The target was an Htaa domain-containing protein from Actinomycetes.

Target sequence: MAEQDDVVDETGGPGLRWAIKRSFVDYVLRMPDGRAGAGEGAHPLEGGEIRYEAGEPREVDGALVLPFRGDVRFAGHFGMLYVRIADPEVTIRDGKAELTIADPYLKSEERTRLVTFTAVPLDAGPGESAWSASDVVLAPEGVELFNDVYQAGEPFEPLEIRVPAP

Starting minibinder sequence: SKYFKMLASVLSRLNYVQETGIPEISGLKSMIKELEEIYRAVEKETGLDDFSKKFLLENAKKTKREVEAILKALQ

In silico complex, binder last:
């Protein structure tokens, strides 16, 4: 029986790695009644990033669709602040990407576009595809989620994607 | 800060109206007046961080529009 001598990087593995927006997260955690949590396939990492587990990539009408699993929630201000970023899905067409999320309020099956970015390909091993983005910005549809405090085009944190190749 | 409590109180009253479907015109007008007072006070406040100030101003404005819509529908 062969033993593996290498230390496994607990932050590695397929998924979406994203800190979302550090100034927002810091704000929530400093509130007296602020709360943040991650589960259902979202894994907090050291340094404030979260890894959402990868689902099965698919191709739809020339676009690459990358589903992820996980539920991240921020709350405070007597329930007036509530941000749910759950089950993100990235759609890439011609290097342009959008990230959509499940309905933050659990009232419909419609998805909300949260951010847009340029998906820059990275070298990945055989059987994998990877991208990074450094121009992640809030989409107009995401403005209401943040109580109109941020406007469309507001910078969000860079992200990295690694998935099984379709 | 006291502004978050004041806003939360108005939202609680609005939620009660929306869940019961029994609005009172005087109560709706009182909520509007209270939201206007919150907005004006926050505008002049110098002790709030930028996120908190924007949060309070935008939410007071949005809530006022919601109450105004309910009031208009009763006419």
């Amino acid at each position: 029986m062969a033993e593996q001598d290498d230390v496994v990087d607990e932050t590695g593995g397929p998924g979406l790695r994203w800190a979302i927006k550090r100034s927002f997260v810091d704000y929530v955690l400093r509130m007296p009644d602020g709360r943040a949590g991650a589960g259902e396939g979202a894994h907090p990492l050291e340094g404030g990033e979260i890894r959402y587990e990868a689902g099965e990539p698919r191709e739809v009408d020339g676009a690459l669709v990358l589903p992820f699993r996980g539920d991240v929630r921020f709350a405070g201000h007597f329930g007036m602040l509530y941000v749910r970023i759950a089950d993100p899905e990235v759609t890439i067409r011609d290097g342009k990407a959008e990230l959509t999320i499940a309905d933050p309020y659990l009232k419909s099956e419609e998805r909300t576009r949260l951010v847009t970015f340029t998906a820059v390909p990275l070298d990945a091993g055989p059987g994998e595809s990877a991208w990074s983005a450094s121009d992640v910005v809030l989409a107009p549809e995401g403005v209401e989620l943040f109580n109109d405090v941020y406007q469309a085009g507001e910078p969000f944190e860079p992200l990295e994607i690694r998935v099984p190749a379709p | 800060s006291k502004y978050f409590k004041m806003l939360a109180s108005v939202l609680s009253r609005l939620n009660y109206v929306q869940e019961t479907g029994i609005p009172e015109i005087s109560g709706l007008k009182s909520m509007i007046k209270e939201l206007e007072e919150i907005y004006r006070a926050v505008e002049k406040e110098t002790g709030l961080d930028d996120f908190s100030k924007k949060f309070l101003l935008e939410n007071a404005k949005k809530t006022k529009r919601e109450v105004e819509a309910i009031l208009k529908a009763l006419q």

All structures and binding outcomes here were computed rather than measured, so experiments might show otherwise.

## Trial 1: Lys5Val

Lys5Val, in the binder's first helix, left predicted binding about the same as the starting design's and was not kept. Valine lay against the target's loop residue Phe78, as lysine had, although the binder's neighbouring Phe4 lost its contact with that ring. The lysine's positive charge therefore seemed unnecessary here.

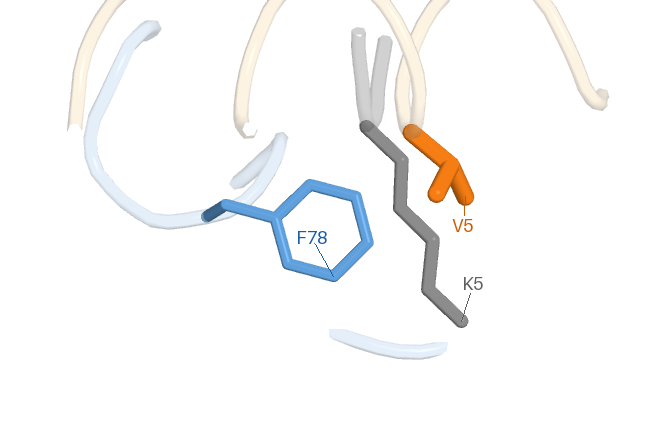
Lys5Val beside target Phe78, with the old side chain in gray, the new one in orange and the target in blue. In every panel, a dashed line is a polar contact in that particular model; the discussion ignores those that don't recur across predictions.

## Trial 2: Phe55Lys

With Phe55Lys in the third helix, the binder was predicted to bind far worse, and the starting design stood. Phenylalanine had nestled among the target's His77, Met80, Leu81, Asn147 and Val149, whereas the lysine variant could not be placed reliably on the target. A flexible, charged side chain was probably a poor substitute for a flat ring in this largely nonpolar pocket.

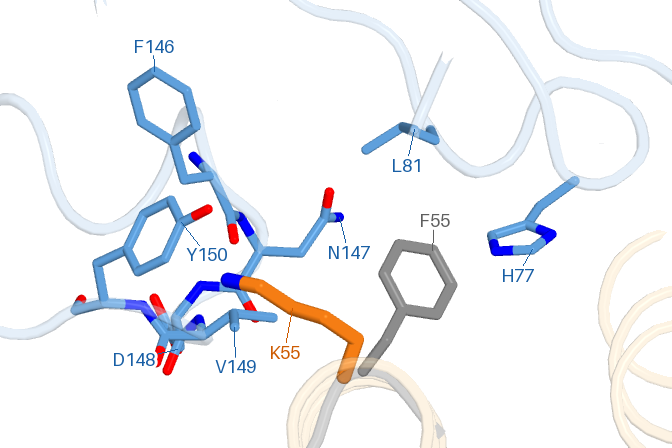
Phe55Lys laid onto the earlier design's pose, with target residues including His77, Leu81, Asn147 and Val149.

## Trial 3: Glu58Gln

The third-helix mutation Glu58Gln gave a variant that was predicted to bind better, and it became the best design so far. Glutamate had rested against the target's Asp148, bringing negative charges close together. Glutamine kept the contact with a neutral side chain of similar size. Relief of that repulsion may have helped, at least in this version of the binder.

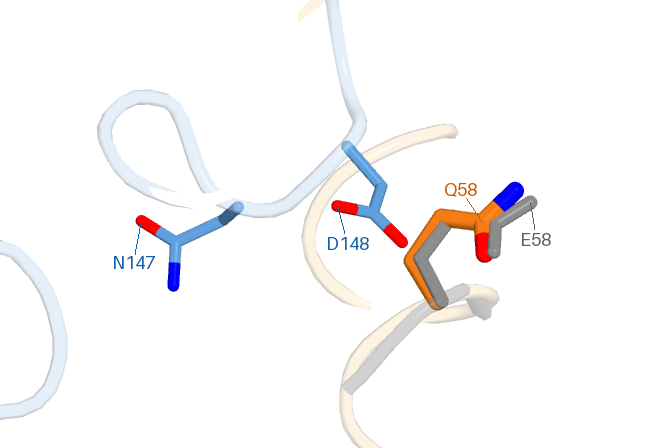
Glu58Gln with target Asn147 and Asp148.

## Trial 4: Lys5Tyr

Adding Lys5Tyr to the Gln58 design made predicted binding worse, so lysine stayed in the first helix. Lysine had lain against the target's Phe78, but tyrosine only grazed it. Aromatic rings can pair favorably when their geometry allows, and the rigid tyrosine apparently could not settle where the flexible lysine had.

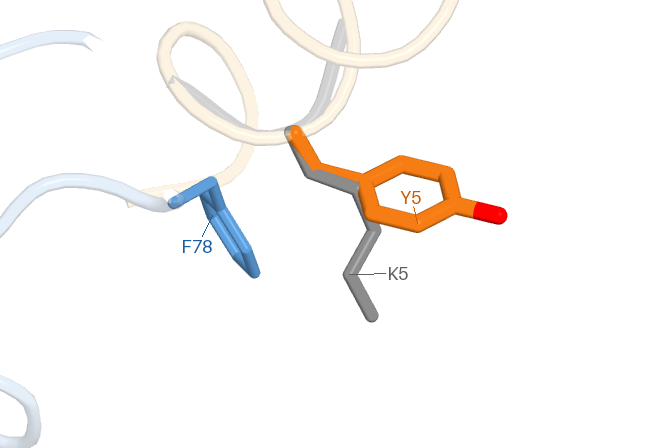
Lys5Tyr next to target Phe78.

## Trial 5: Ser52Val

Ser52Val, in the third helix, was predicted to bind far worse than the best design so far and was dropped. Serine had formed a hydrogen bond with Tyr27, on a helix of the target, and with valine no dependable bound arrangement emerged. Valine lacks a hydroxyl and is bulkier, so the cause could have been a lost hydrogen bond, crowding or both.

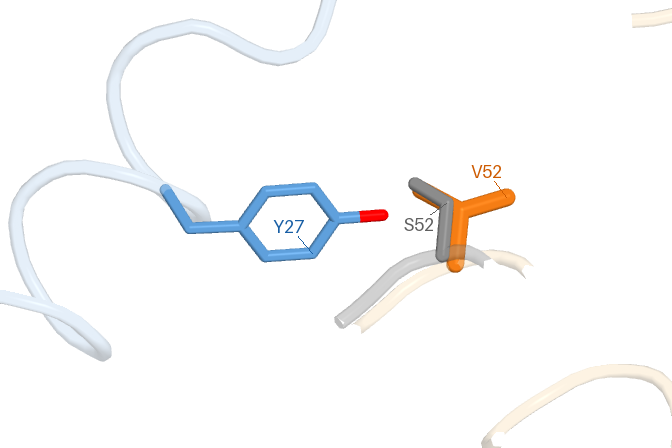
Ser52Val alongside target Tyr27.

## Trial 6: Asn59Val

Asn59Val, further along the third helix, was predicted to bind better and joined Gln58 in the best design so far. Asparagine had only brushed the target's loop residue Asn147, while valine sat firmly against it. The compact, branched side chain probably fitted this spot more closely, a reminder that a polar target residue can also offer a surface for packing.

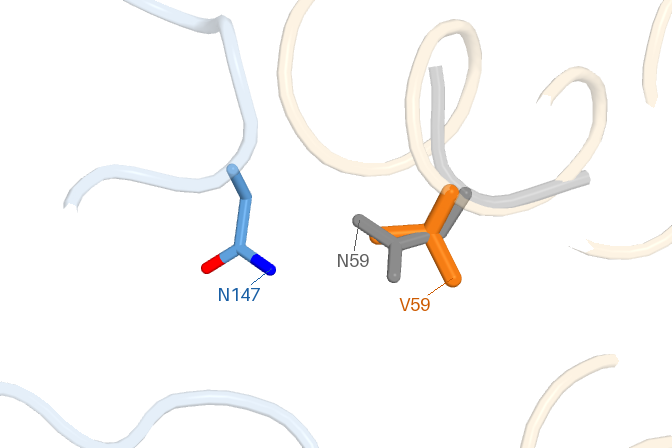
Asn59Val with target Asn147.

## Trial 7: Lys5Gln

Predicted binding was essentially unchanged by Lys5Gln in the first helix, and the mutation was not carried forward. Glutamine preserved the contact with the target's Phe78, while elsewhere the binder's Asp49 lost its contact with target Tyr27. Lysine, valine and glutamine had all reached Phe78 and fared alike, which suggested that touching the ring mattered more than charge or polarity.

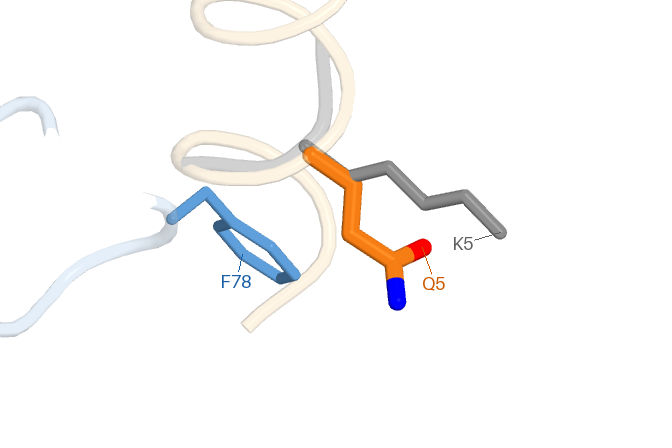
Lys5Gln beside target Phe78.

## Trial 8: Phe51Tyr

The binder carrying Phe51Tyr, early in the third helix, was predicted to bind worse, so phenylalanine was retained. Both rings met the target's Phe24, Tyr27, Val149 and Tyr150. Binder Asp49 again lost contact with target Tyr27, but that had carried no evident cost in the previous trial, so the contacts did not explain the result. One possibility was that the added hydroxyl was poorly accommodated among these aromatic and nonpolar side chains.

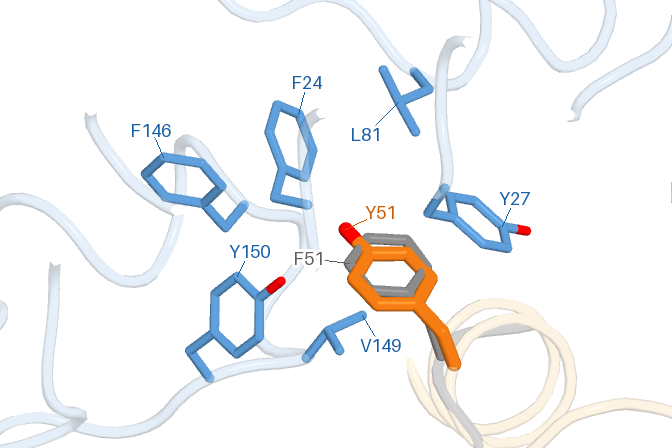
Phe51Tyr among target residues including Phe24, Tyr27, Val149 and Tyr150.

## Trial 9: Phe55Tyr

Phe55Tyr made the same substitution one helical turn later and was predicted to bind far worse. It was not kept. Phenylalanine had fitted against the target's His77, Met80, Leu81, Asn147 and Val149, but the tyrosine variant's position on the target was uncertain. Since the side chains differ only by a hydroxyl, the pocket probably lacked either the room or a hydrogen-bonding partner for that group.

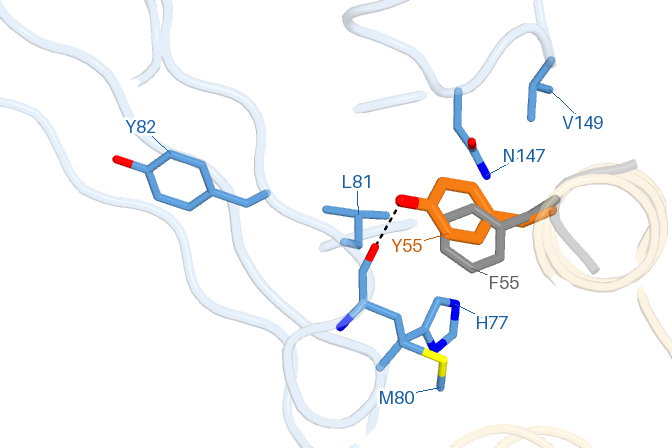
Phe55Tyr with target His77, Met80, Leu81, Tyr82, Asn147 and Val149.

## Trial 10: Leu7Pro

Predicted binding became far worse with Leu7Pro in the first helix, and leucine stayed. It had leaned on the target's Met80, whereas the proline variant yielded no trustworthy complex. Proline cannot donate the backbone hydrogen bond that a helix needs, so it may have distorted the segment facing the target's Phe78 and Met80, besides removing a nonpolar contact.

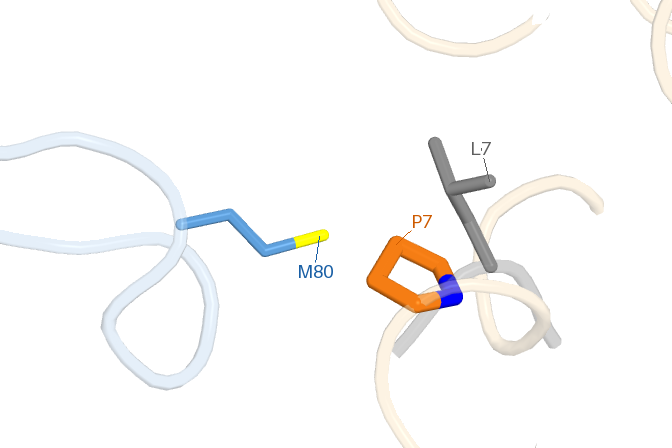
Leu7Pro laid onto the earlier design's pose, beside target Met80.

## Trial 11: Leu11Val

Leu11Val, also in the first helix, was predicted to bind better and was carried forward with Gln58 and Val59. Valine touched the target's Met80 just as leucine had. Elsewhere, binder Phe4 lost contact with target Met80, and binder Asp49 with target Tyr27. These changes offered no clear reason for the gain, though the shorter side chain may have let the helix sit more comfortably against Met80.

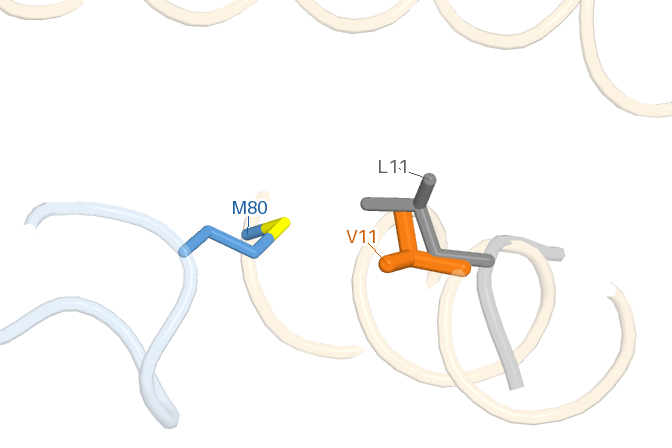
Leu11Val next to target Met80.

## Trial 12: Leu35Ala

The second-helix variant Leu35Ala was predicted to bind about as well as the best design so far, which stayed unchanged. Neither leucine nor alanine made a consistent contact with the target. Trimming a leucine can weaken a binder's own fold, but alanine suits helices, and the loss of bulk appeared to be tolerated here.

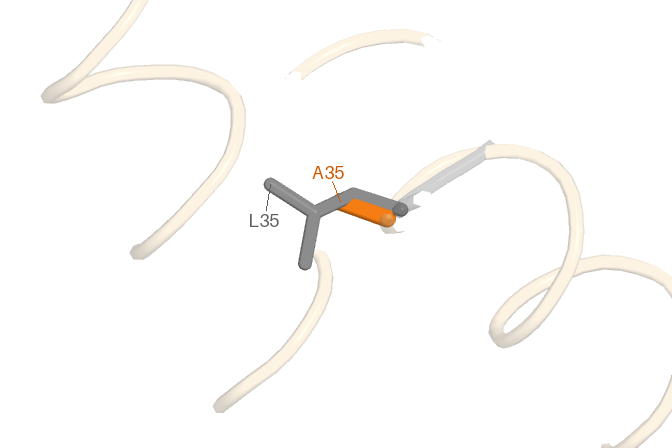
Leu35Ala, with no target residue near enough to be drawn.

## Trial 13: Phe55Ala

With Phe55Ala in the third helix, the design was predicted to bind far worse, and the mutation was discarded. The ring had spanned the target surface from His77, Met80 and Leu81 to Asn147 and Val149, and without it the binder had no reliable placement. Alanine is nonpolar but was presumably too small to fill the space. Together with the lysine and tyrosine results, this pointed to a need for both bulk and a nonpolar tip.

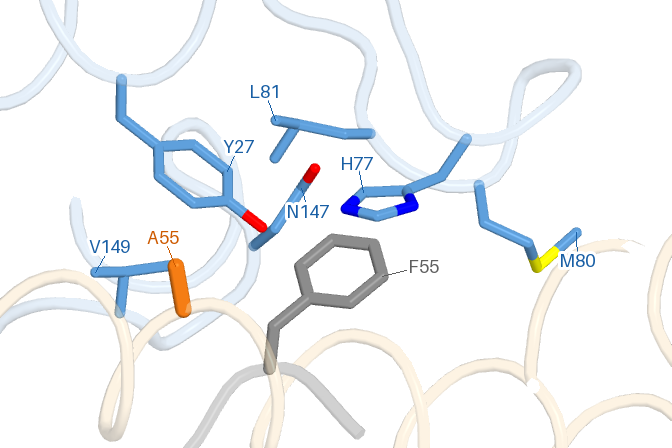
Phe55Ala with target Tyr27, His77, Met80, Leu81, Asn147 and Val149.

## Trial 14: Gln58Glu

Gln58Glu restored the original third-helix residue and made no appreciable difference to predicted binding, so glutamine remained. Both side chains rested against the target's Asp148, and glutamate brought the like charges together again. The contacts did not explain why reversing an earlier gain cost so little. The binder had since acquired Val59 and Val11, so the effect of this charge may have depended on the rest of the interface.

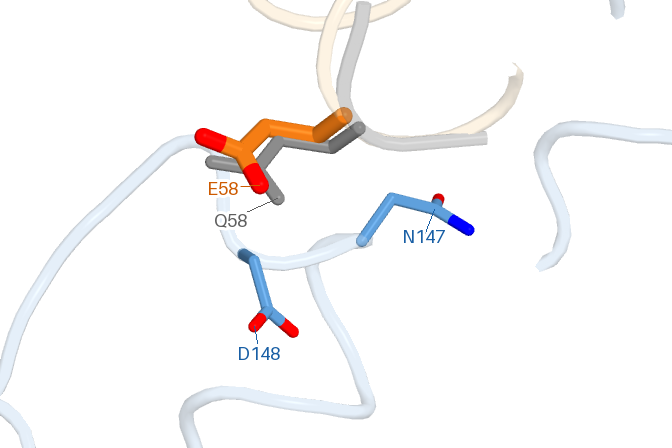
Gln58Glu beside target Asn147 and Asp148.

## Trial 15: Phe4Ile

Phe4Ile, near the start of the first helix, was predicted to bind worse and was set aside. Isoleucine reached the same target residues as phenylalanine, His77 and Phe78, so no lost partner accounted for the decline. A broad, flat ring may have matched these aromatic side chains better than a smaller, branched one could.

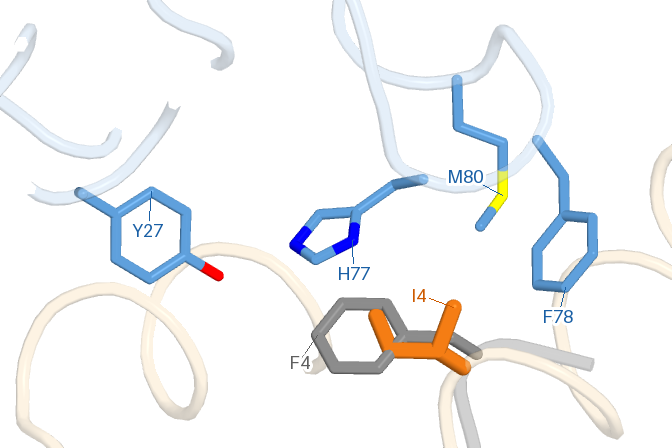
Phe4Ile with target Tyr27, His77, Phe78 and Met80.

## Trial 16: Met6Lys

Predicted binding held steady with Met6Lys in the first helix, and the mutation was not adopted. Although position 6 lay between binder residues that met the target, neither methionine nor lysine engaged it consistently. The side chain probably pointed away from the interface, where a new charge had little effect.

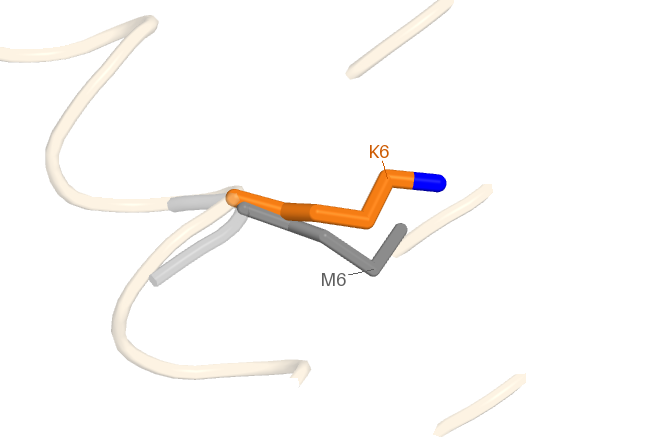
Met6Lys, with no target residue close enough to appear.

## Trial 17: Val59Leu

The third-helix variant Val59Leu was predicted to bind worse than the best design so far, so valine was kept. Leucine met the target's Met80 in place of Asn147, and binder Phe4 regained its contact with Met80. The longer side chain seemed to have traded a useful contact for less useful ones. This agreed with the weaker prediction for asparagine, which had hardly reached Asn147.

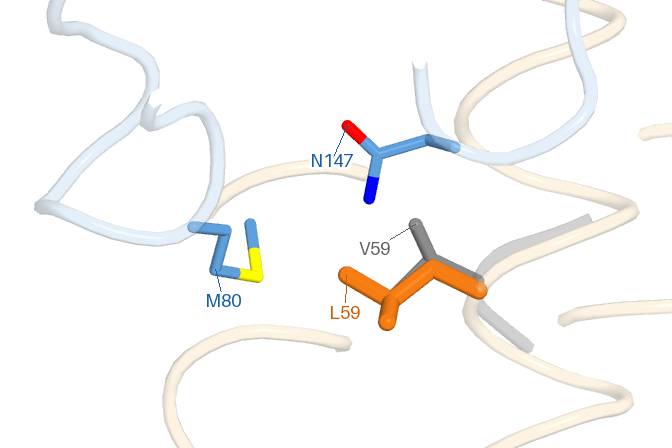
Val59Leu with target Met80 and Asn147.

## The final design

The best design overall came from trial 11 and combined Leu11Val, Glu58Gln and Asn59Val. It was predicted to bind far better than the starting design, and its interface was modelled with confidence.

Final sequence: SKYFKMLASVVSRLNYVQETGIPEISGLKSMIKELEEIYRAVEKETGLDDFSKKFLLQVAKKTKREVEAILKALQ

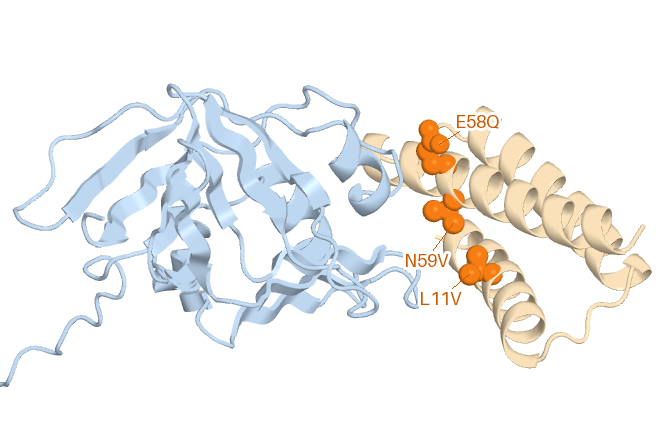
The whole final complex, with the target in pale blue, the binder in pale orange and the side chains that differ from the start as orange spheres.

## What the predictions favored

The predictions favored a largely nonpolar interface centered on the binder's third helix. Phe55 filled the pocket formed by target His77, Met80, Leu81, Asn147 and Val149, while binder Phe51 met target Phe24, Tyr27, Leu81, Val149 and Tyr150. Both positions preferred phenylalanine to tyrosine, and position 52 preferred a small serine that could hydrogen-bond to target Tyr27. Further along, a compact valine at 59 suited target Asn147, and neutral glutamine at 58 was a reasonable choice beside target Asp148, though its advantage appeared in only one of two comparisons. Binder Lys54 touched target Val149 and binder Lys62 formed a salt bridge with target Glu144, but neither was varied.

The first helix covered the target loop bearing His77, Phe78 and Met80. Here the predictions favored an aromatic ring at binder position 4, a helix-compatible residue such as leucine at 7, and valine over leucine at 11. Binder Ala8 also met this loop but went untested. Position 5 accepted varied side chains that stayed against target Phe78, and positions 6 and 35 tolerated the single mutation tried at each.

The predictions weighed most heavily against a charge, a hydroxyl or a loss of bulk at binder position 55, valine at 52 and proline at 7. Tyrosine at 5 or 51, isoleucine at 4 and leucine at 59 carried smaller predicted costs and were also best avoided.